The target is a YVTN family beta-propeller repeat-containing protein from Actinomycetes.

Target sequence: MVVDAGTRRPIGRIDTEAPGPHWFVISPDGTAGYASNKEARFVSVVDLEKGTLTAKVEVPGSEGLAVSPDGTRVFVAAPYGSFAAGAEPPSPGIRVIDAAAAAVTDVLPVDDVVFPVHVTSTGKVLAGGLRMATDPGSRLGRHSPGRLTVFSSASGDRLGQAEIGLFPLTITSSPDGALGYVACVVSSTVDIIDLESMQRLNRLDIAKRGEPGAHGLAYIPRAS

Starting minibinder: SRDFTVKDIFLLPQGDRLPTVILYRYVETGEYDYVIIDIDISEGASDVDRQVAALLQQLKEVMKKPDPDYVLARDLLEEILRILRAAE

In silico complex, binder last:
């Protein structure tokens, strides 16, 4: 079900032609939708006025995505490798879909596995990266703090990075685009990042406020 | 051991060994955790590494299904960890 956030009315059901899409975002003018699919190797493009699928944009397996403020670009989280025998892992990096072309036209460099991607009202692309640590001679890796990487949506330039919690899954931002909020499910934290200085202003520990039976909910201001 | 549900499995696109990450959630508390399994996947891999690689492949196939067999997925991860701990 797709619901208009301003009116809270259902606007229809749309077949993305992929099993169980993970993420769905709507262009700023409300006319286009984009769905990512972990295993389907494409992003589904939907005309929301007609309720029809209009394109499948080839993207290696990915999760989070977000639309630029002007609606012209879609940023898709960095892919991760297939475990199939003999398969080559896809190269990392955030794929940039040109909305008019319905095609990937650029890749923003990031070595991390990225699940959440968010674009602020001021055109900053926020990518929440998993950083994993392995040690020679050990078959088990270590927990490692994640990394927020920020790019300009207009130029693609990297603007900065900040340390965040374990396993980022959700990102949103303040209405003026000055602050990023990054929820990390394994550390049960929300980091508040000043997007100009790239400094962490605060860290909210959600698990410490929970009662027995409380779920590790991310308390993030409403996304788009 | 505590009961948990496997939530996701994926490879890190780094290095020749392609470490596998498994995200899981404890049933009682709802807390999340993850494990990274970094084994030799080459033709010269040890018997332990080959055994774990086969179990990881099974776990991936279980998790690809629209309605995964979460009991099997949990049992597969428990067996992988048992093998790795015994080899340490």
């Amino acid at each position: 079900m797709v619901v208009d956030a301003g009116t809270r009315r259902p606007i229809g059901r749309i077949d993305t032609e992929a099993p169980g899409p993970h993420w769905f975002v709507i262009s700023p003018d409300g006319t286009a939708g984009y769905a990512s699919n972990k295993e389907a190797r494409f992003v589904s493009v939907v005309d929301l006025e007609k309720g029809t699928l209009t394109a499948k944009v080839e993207v290696p397996g990915s999760e989070g995505l977000a639309v630029s403020p002007d609606g012209t670009r879609v940023f898709v989280a960095a892919p991760y490798g297939s475990f199939a025998a003999g398969a080559e892992p896809p190269s990392p990096g955030i794929r940039v879909i040109d909305a008019a072309a319905a095609a990937v036209t650029d890749v923003l460099p990031v070595d991390d596995v990225v699940f959440p991607v968010h674009v602020t009202s001021t055109g900053k692309v926020l990518a929440g990266g998993l950083r994993m640590a392995t040690d020679p001679g050990s078959r088990l890796g270590r927990h490692s703090p994640g990394r927020l990487t920020v790019f300009s949506s207009a130029s693609g330039d990297r603007l900065g990075q900040a340390e965040i919690g374990l396993f980022p899954l959700t990102i949103t931002s303040s209405p003026d685009g000055a602050l990023g909020y990054v929820a990390c499910v394994v550390s049960s934290t929300v980091d508040i990042i000043d997007l100009e200085s790239m400094q962490r202003l605060n860290r909210l520990d959600i698990a410490k406020r929970g009662e027995p039976g409380a779920h590790g909910l991310a308390y993030i201001p409403r996304a788009s | 051991s505590r009961d948990f549900t496997v939530k996701d499995i994926f490879l890190l696109p780094q290095g020749d060994r392609l470490p596998t990450v498994i995200l899981y959630r404890y049933v009682e508390t709802g807390e999340y955790d993850y494990v990274i399994i970094d084994i030799d996947i080459s033709e010269g891999a040890s018997d332990v590494d080959r055994q774990v690689a086969a179990l990881l492949q099974q776990l991936k196939e279980v998790m690809k299904k629209p309605d995964p067999d979460y009991v099997l997925a949990r049992d597969l991860l428990e067996e992988i960890l048992r093998i790795l701990r015994a080899a340490e």

All structures and binding effects described here are computed, not observed in experiments.

What happens when the binder's Phe10 changes to Met and Asp49 to Asn?

Result: Predicted affinity falls sharply. Phe10, on the first strand, lies against target Tyr80, Val113, Phe115, Leu130 and Phe167, while Asp49, on the first helix, forms a salt bridge with target Arg139. The mutant docks differently, with Met10 against target Tyr181 and neutral Asn49 lacking a lasting partner. Either change could be responsible.

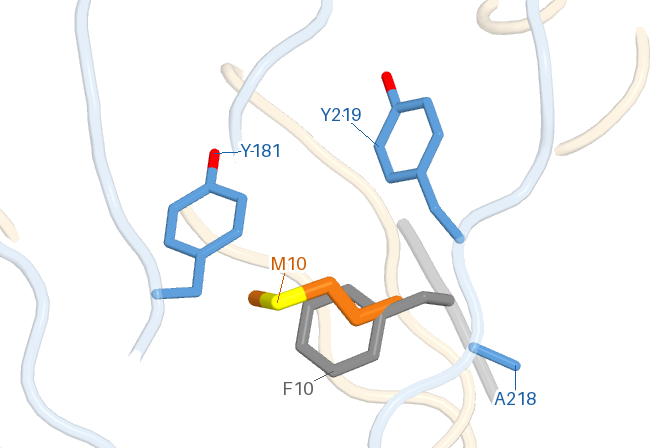
Binder Phe10 to Met near target Tyr181, Ala218 and Tyr219, with the old side chain gray, the new one orange and target residues blue. Here and below, any dashes link polar atoms that lie close in one sampled model; the description keeps to bonds found in a majority of the models.

How does the binder fare with Tyr32 to Ile and Leu84 to Val?

Result: The pair is predicted to weaken binding greatly. Tyr32, on the third strand, covers target Val185 and Val186, and Leu84, on the second helix, meets target Arg139 and Leu140. The smaller replacements may fill these sites poorly: the binder relocates, putting Ile32 by target Leu201 and Asn202, and Val84 by target Tyr219.

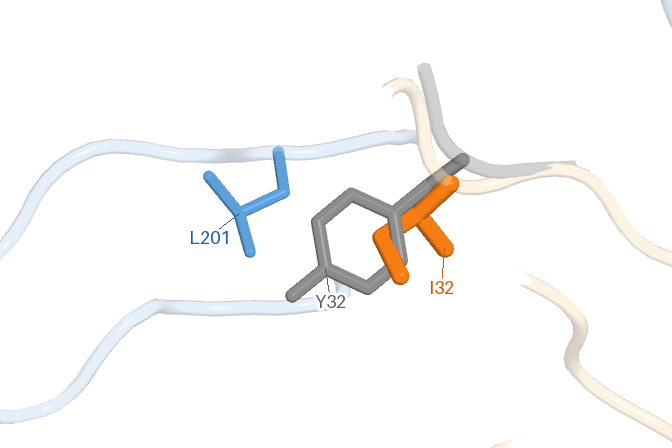
Binder Tyr32 to Ile, with target Leu201.

What follows from changing both Ile37 and Lys64 to Glu?

Result: Predicted affinity is far lower, and the mutant cannot be placed reliably. Binder Ile37 only grazes target Arg139 and Leu140, and Lys64 grazes target Glu39. Glu64 might repel that acid, or Glu37 might unsettle the third strand, but such faint contacts explain little.

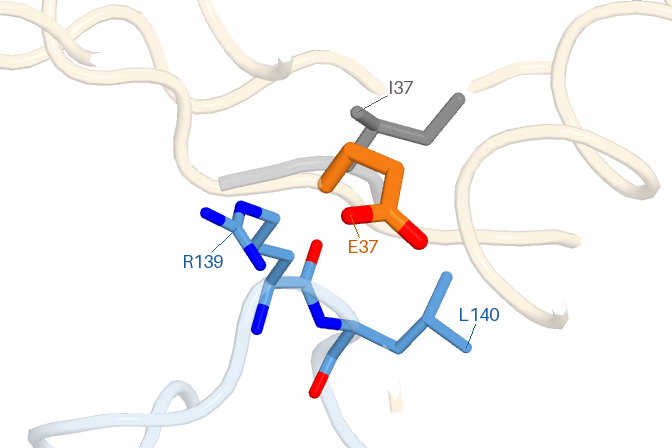
Binder Ile37 to Glu, with target Arg139 and Leu140.

What is the effect of Leu11 to Phe with Tyr34 to Pro?

Result: Predicted affinity drops steeply, and no dependable complex emerges. Binder Leu11 rests on the target loop from Gly81 to Phe83. Tyr34, on the third strand, nestles among target Met132, His143, Phe167 and Val186 and hydrogen-bonds to His143 and Ser144. Proline lacks both the aromatic ring and a backbone NH, making it a likely culprit, though the bulkier Phe11 may contribute.

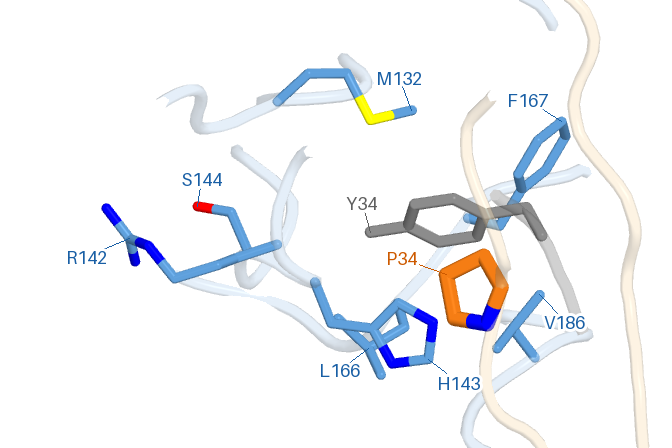
Binder Tyr34 to Pro, with target Met132, His143, Ser144, Phe167 and Val186.

How about Tyr34 to Glu with Gln57 to Leu?

Result: Predicted affinity is much lower, with no trustworthy placement. Glutamate keeps the backbone NH but brings charge to the largely nonpolar site of binder Tyr34. Gln57, on the first helix, merely brushes target Phe83 and Ala84, so the missing tyrosine seems the likelier cause.

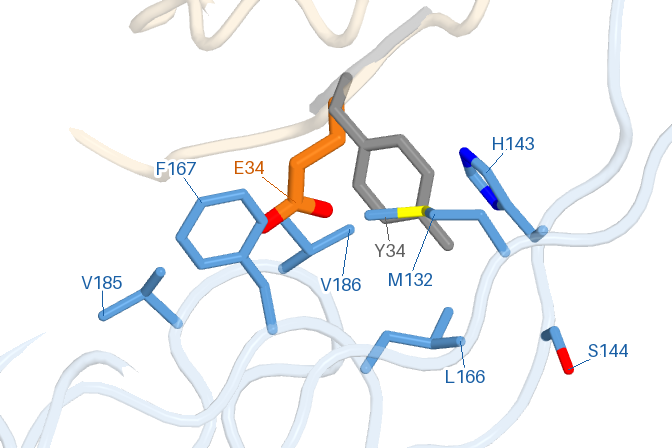
Binder Tyr34 to Glu, with target Met132, His143, Phe167 and Val186.

What comes of Gln57 to Met and Leu72 to Glu?

Result: Predicted affinity rises, and this mutant replaces the starting design as the incumbent. Met57 makes no persistent target contact, nor does either residue at position 72 on the second helix. The binder shifts: its Phe10 leaves target Val113, Leu130 and Phe167 and meets Lys38, its Pro13 reaches target Gly81, and its Val21 reaches target Phe167. The benefit appears indirect and cannot be assigned to either change.

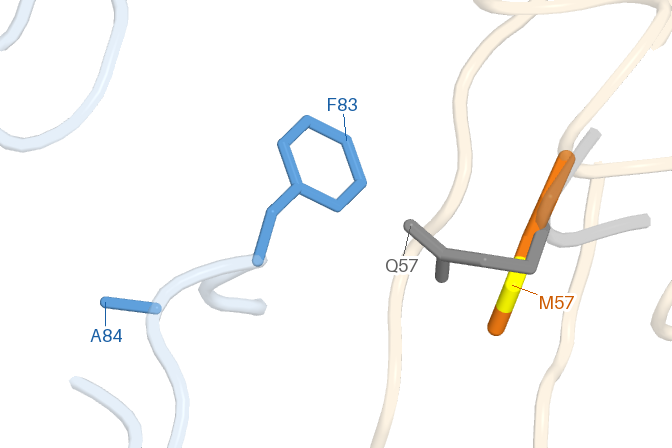
Binder Gln57 to Met, with target Phe83 and Ala84.

How does the incumbent respond to Pro13 to Thr and Lys64 to Glu?

Result: Predicted affinity falls a long way, leaving the binder's position uncertain. In the incumbent, Pro13 sits in a loop against target Gly81, Ser82 and Phe83, and Lys64 leans on target Glu39. Threonine may loosen the loop, and Glu64 again puts an acid near an acid.

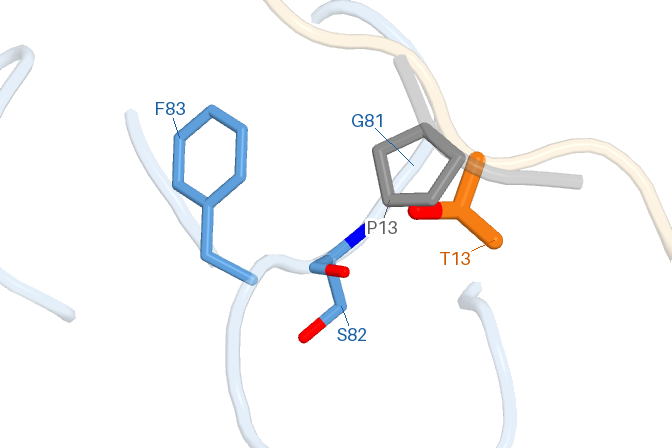
Binder Pro13 to Thr, with target Gly81, Ser82 and Phe83.

What do Leu84 to Val and Glu88 to Met do together?

Result: They are predicted to weaken binding severely. Binder Leu84 lies against target Arg139 and Leu140, while terminal Glu88 hardly reaches Leu140. The mutant settles in another orientation, where neither new residue holds a contact. Both mutants carrying Val84 have now moved, hinting that valine is too short here.

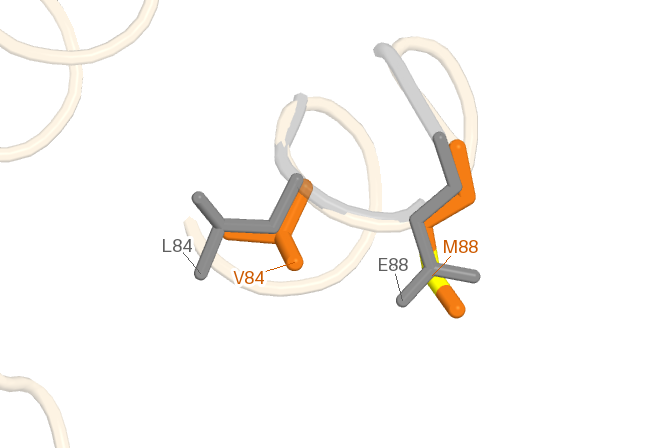
Binder Leu84 to Val and Glu88 to Met.

What if Ile37 changes to Leu and Leu84 to Asp?

Result: Predicted affinity is far lower. Yet binder Leu37 now packs against target Leu140, and Asp84 keeps leucine's neighbors while adding a salt bridge to target Arg139. The binder shifts, losing contacts from its Glu31, Tyr32 and Ser46 to target Pro212, Gly213 and Arg139, respectively. The new bridge may not repay the cost of placing a charge beside target Leu140.

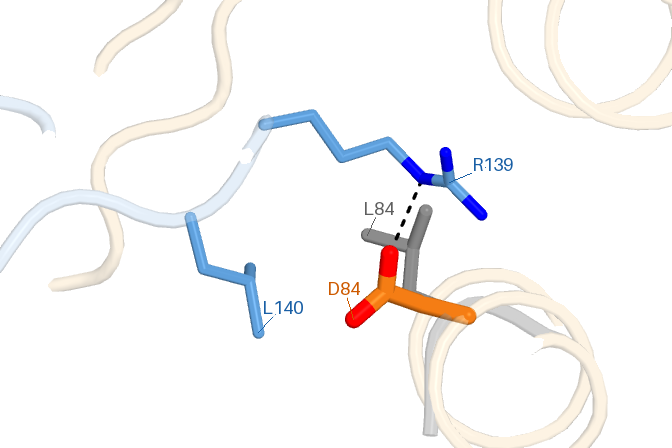
Binder Leu84 to Asp, with target Arg139 and Leu140.

Where do Val48 to Asn and Leu84 to Tyr lead?

Result: Predicted affinity falls heavily. Binder Val48, on the first helix, and Leu84 both press against target Arg139, whose long side chain offers a nonpolar stem. The mutant binds in a different arrangement, with neither replacement engaged. Asparagine may be too polar for this spot, or tyrosine too large.

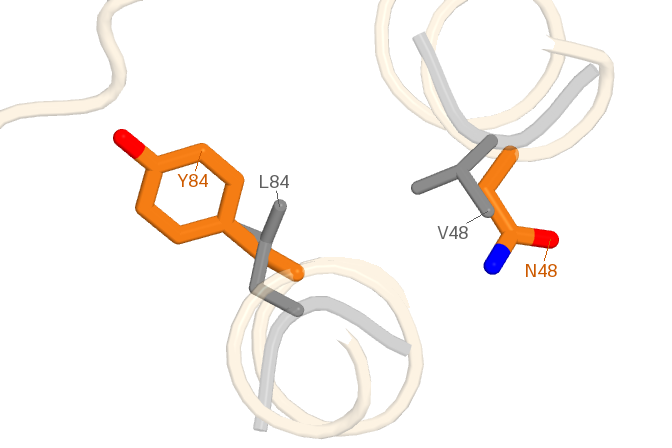
Binder Leu84 to Tyr and Val48 to Asn.

What is the outcome of Phe10 to Asn with Lys60 to Tyr?

Result: Predicted affinity is much lower, and the docking is unresolved. In the incumbent, Phe10 contacts target Lys38 and Phe115, while Lys60, on the first helix, forms a salt bridge with target Glu39 despite lying near target Lys38. The mutant gives up both an aromatic ring and a positive charge, and this pair alone cannot show which matters.

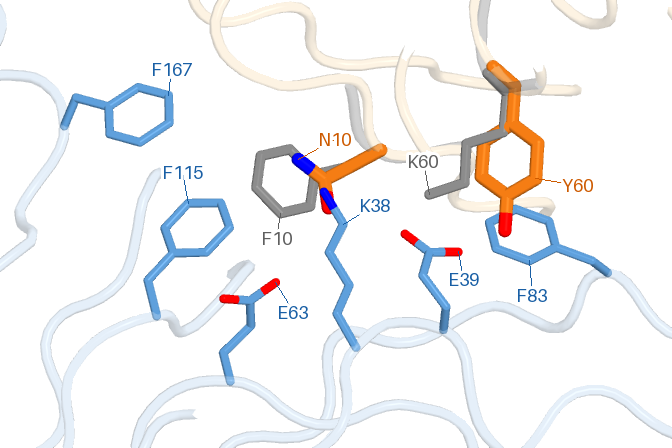
Binder Phe10 to Asn and Lys60 to Tyr, with target Lys38, Glu39 and Phe115.

How do Leu23 to Ile and Leu84 to Tyr affect the incumbent?

Result: A large fall in affinity is predicted, with no convincing complex. Binder Leu23, on the second strand, touches target Phe167, and isoleucine's earlier branch could alter that fit. Tyr84, however, recurs from another poor mutant and may crowd target Arg139 and Leu140.

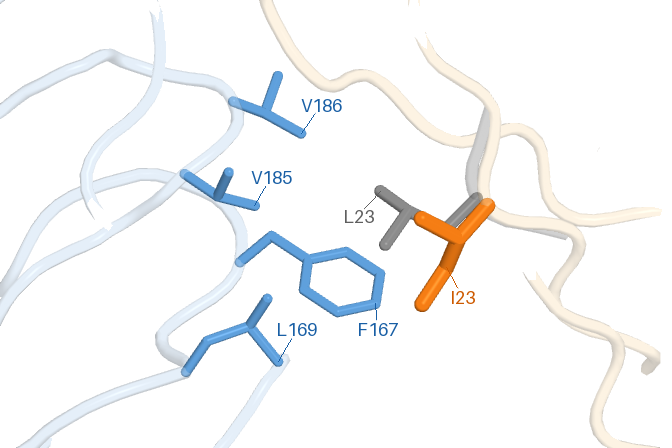
Binder Leu23 to Ile, with target Phe167, Leu169, Val185 and Val186.

What about Phe10 to Glu with Lys60 to Tyr?

Result: These changes are predicted to weaken binding drastically, and no reliable placement is found. Binder Glu10 could in principle pair with target Lys38, but target Glu63 is also nearby. Tyr60 once more removes the charge that pairs with target Glu39, a possible common cause.

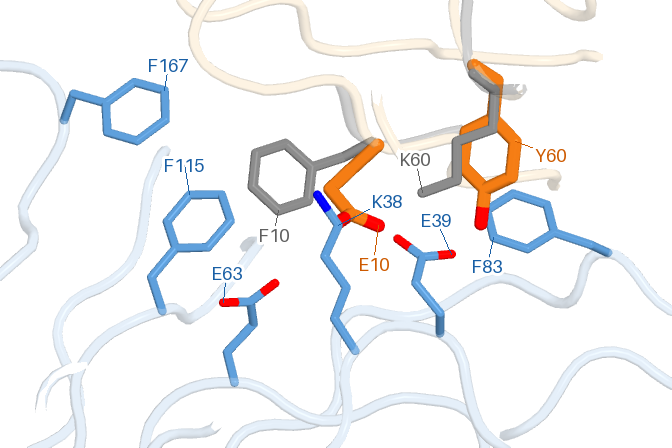
Binder Phe10 to Glu and Lys60 to Tyr, with target Lys38, Glu39, Glu63 and Phe115.

What happens with Val48 to Tyr and Leu81 to Ile?

Result: Predicted affinity drops substantially. Tyr48 loses valine's contact with target Arg139, while Ile81, like the leucine before it, only skims target Leu140. Binder Ser46 also loses its hydrogen bond to Arg139, although binder Phe10 and Leu12 gain contacts with target Phe167 and Met132, respectively. A compact nonpolar residue probably suits position 48 better.

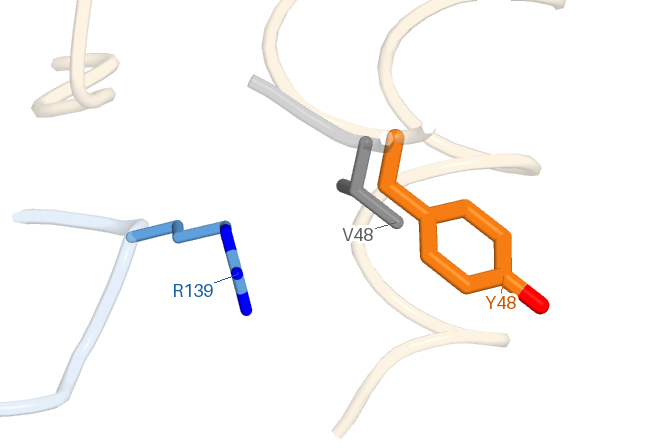
Binder Val48 to Tyr, with target Arg139.

How does Phe10 to Asn fare alongside Gln51 to Arg?

Result: Predicted affinity is higher, and the mutant becomes the incumbent, keeping Met57 and Glu72. Where Phe10 only packed against target Lys38 and Phe115, Asn10 hydrogen-bonds to Lys38 and Tyr80 and lies against Tyr80 and Phe115. Binder Leu12 gains target Met132, while Pro13 loses target Gly81 and Ser46 loses target Arg139.

Neither residue at position 51, on the first helix, engages the target steadily. The new hydrogen bonds are thus a plausible explanation, although Arg51 may help indirectly. This also points to Tyr60 as the trouble in the earlier Asn10 mutant.

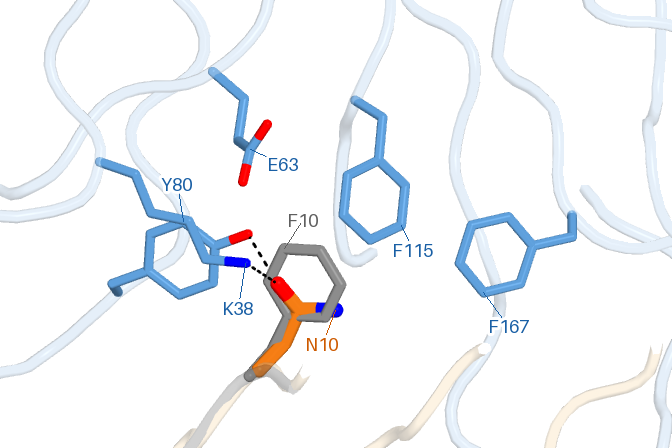
Binder Phe10 to Asn, with target Lys38, Tyr80 and Phe115.

What follows when Leu12 and Leu18 both change to Glu?

Result: Predicted affinity plunges, and the mutant has no well-defined position on the target. Binder Leu12, in a loop, sits among target Pro79, Tyr80, Val113 and Met132, while Leu18, on the second strand, touches target Phe83. These mostly nonpolar surfaces probably cannot compensate for burying acids.

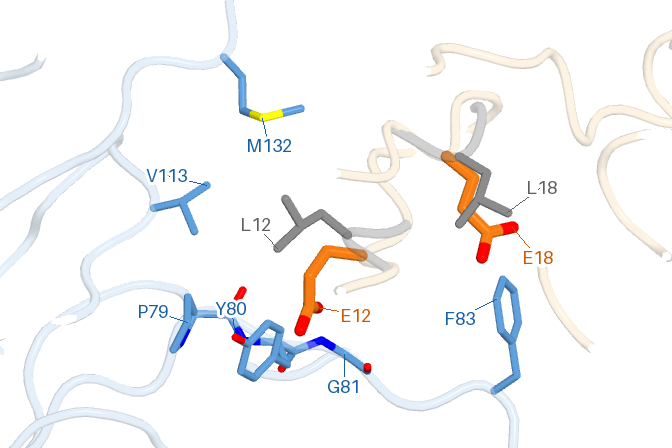
Binder Leu12 and Leu18 to Glu, with target Pro79, Tyr80, Phe83, Val113 and Met132.

What is the effect of Met57 to Gln with Glu78 to Arg?

Result: Predicted affinity is essentially unchanged, so the incumbent stays. Its Met57 rests on target Phe83, a contact Gln57 does not keep, while Ser46 regains its hydrogen bond to target Arg139. Position 78, on the second helix, has no lasting target contact with either charge. Met57 seems dispensable here, unless the changes offset each other.

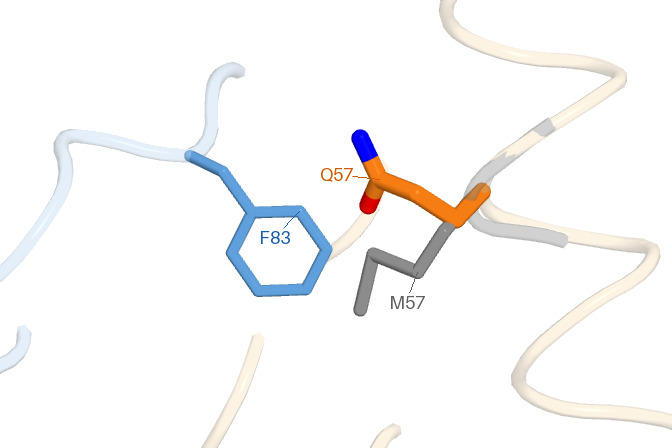
Binder Met57 to Gln, with target Phe83.

What comes of Asp33 to Ala and Leu84 to Ser?

Result: Predicted affinity is far lower, with no credible docking. Binder Asp33, on the third strand, hydrogen-bonds to target His143, which alanine's side chain cannot do. Small, polar Ser84 is unlikely to replace leucine against target Arg139 and Leu140. Either loss could matter.

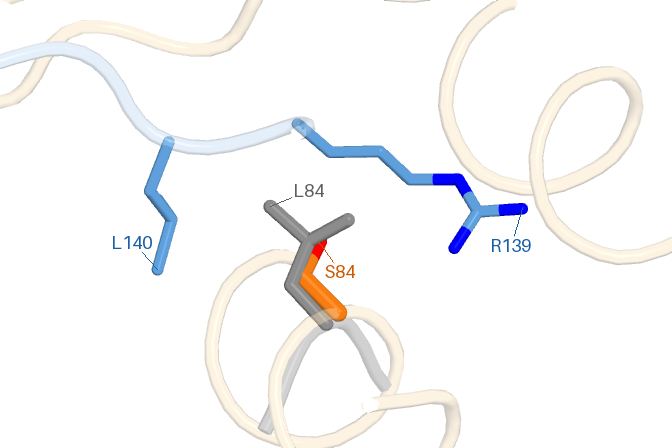
Binder Leu84 to Ser, with target Arg139 and Leu140.

The best design carries Phe10 to Asn, Gln51 to Arg, Gln57 to Met and Leu72 to Glu. Its interface is modelled with confidence, and its predicted affinity is far higher than the starting design's.

Final sequence: SRDFTVKDINLLPQGDRLPTVILYRYVETGEYDYVIIDIDISEGASDVDRRVAALLMQLKEVMKKPDPDYVEARDLLEEILRILRAAE

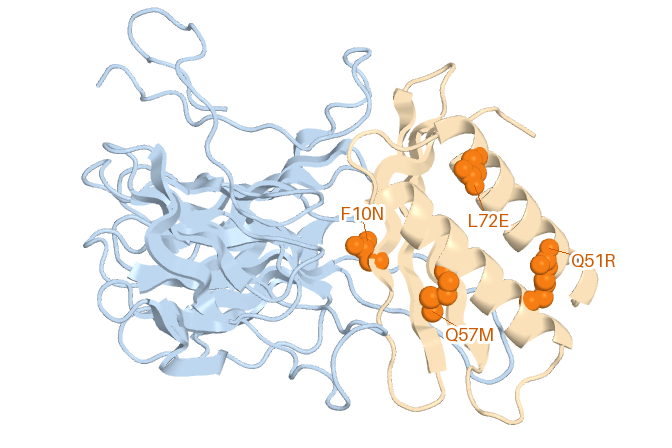
The whole final complex, with the target pale blue, the binder pale orange and side chains that differ from the start as orange spheres.

The predictions favor a binder whose third strand runs along the target loop from Arg139 to Ser144, with backbone hydrogen bonds from binder Tyr34, Ile36 and Asp38. On that strand they favor aromatic residues at 32 and 34, over target Val185, Val186 and Phe167, and a hydrogen-bonding side chain at 33 for target His143.

Nonpolar binder residues suit the neighboring patches: Leu12 and Val21 at target Met132, Leu11, Pro13 and Leu18 at target Phe83, and Leu23 at target Phe167. Target Arg139 is best flanked by the binder's aliphatic Val48 and Leu84, with Asp49 supplying the opposite charge. Near target Lys38 and Tyr80, the favored binder has a neutral hydrogen-bonding Asn10, plus Asp8 to pair with Lys38, and Lys60 and Lys64 facing target Glu39.

The predictions argue against acids on the nonpolar patches or at binder position 64, and against replacing Tyr34, Val48, Lys60 or Leu84, even for a new salt bridge. Because every mutant carries two changes, these preferences for individual positions remain inferences.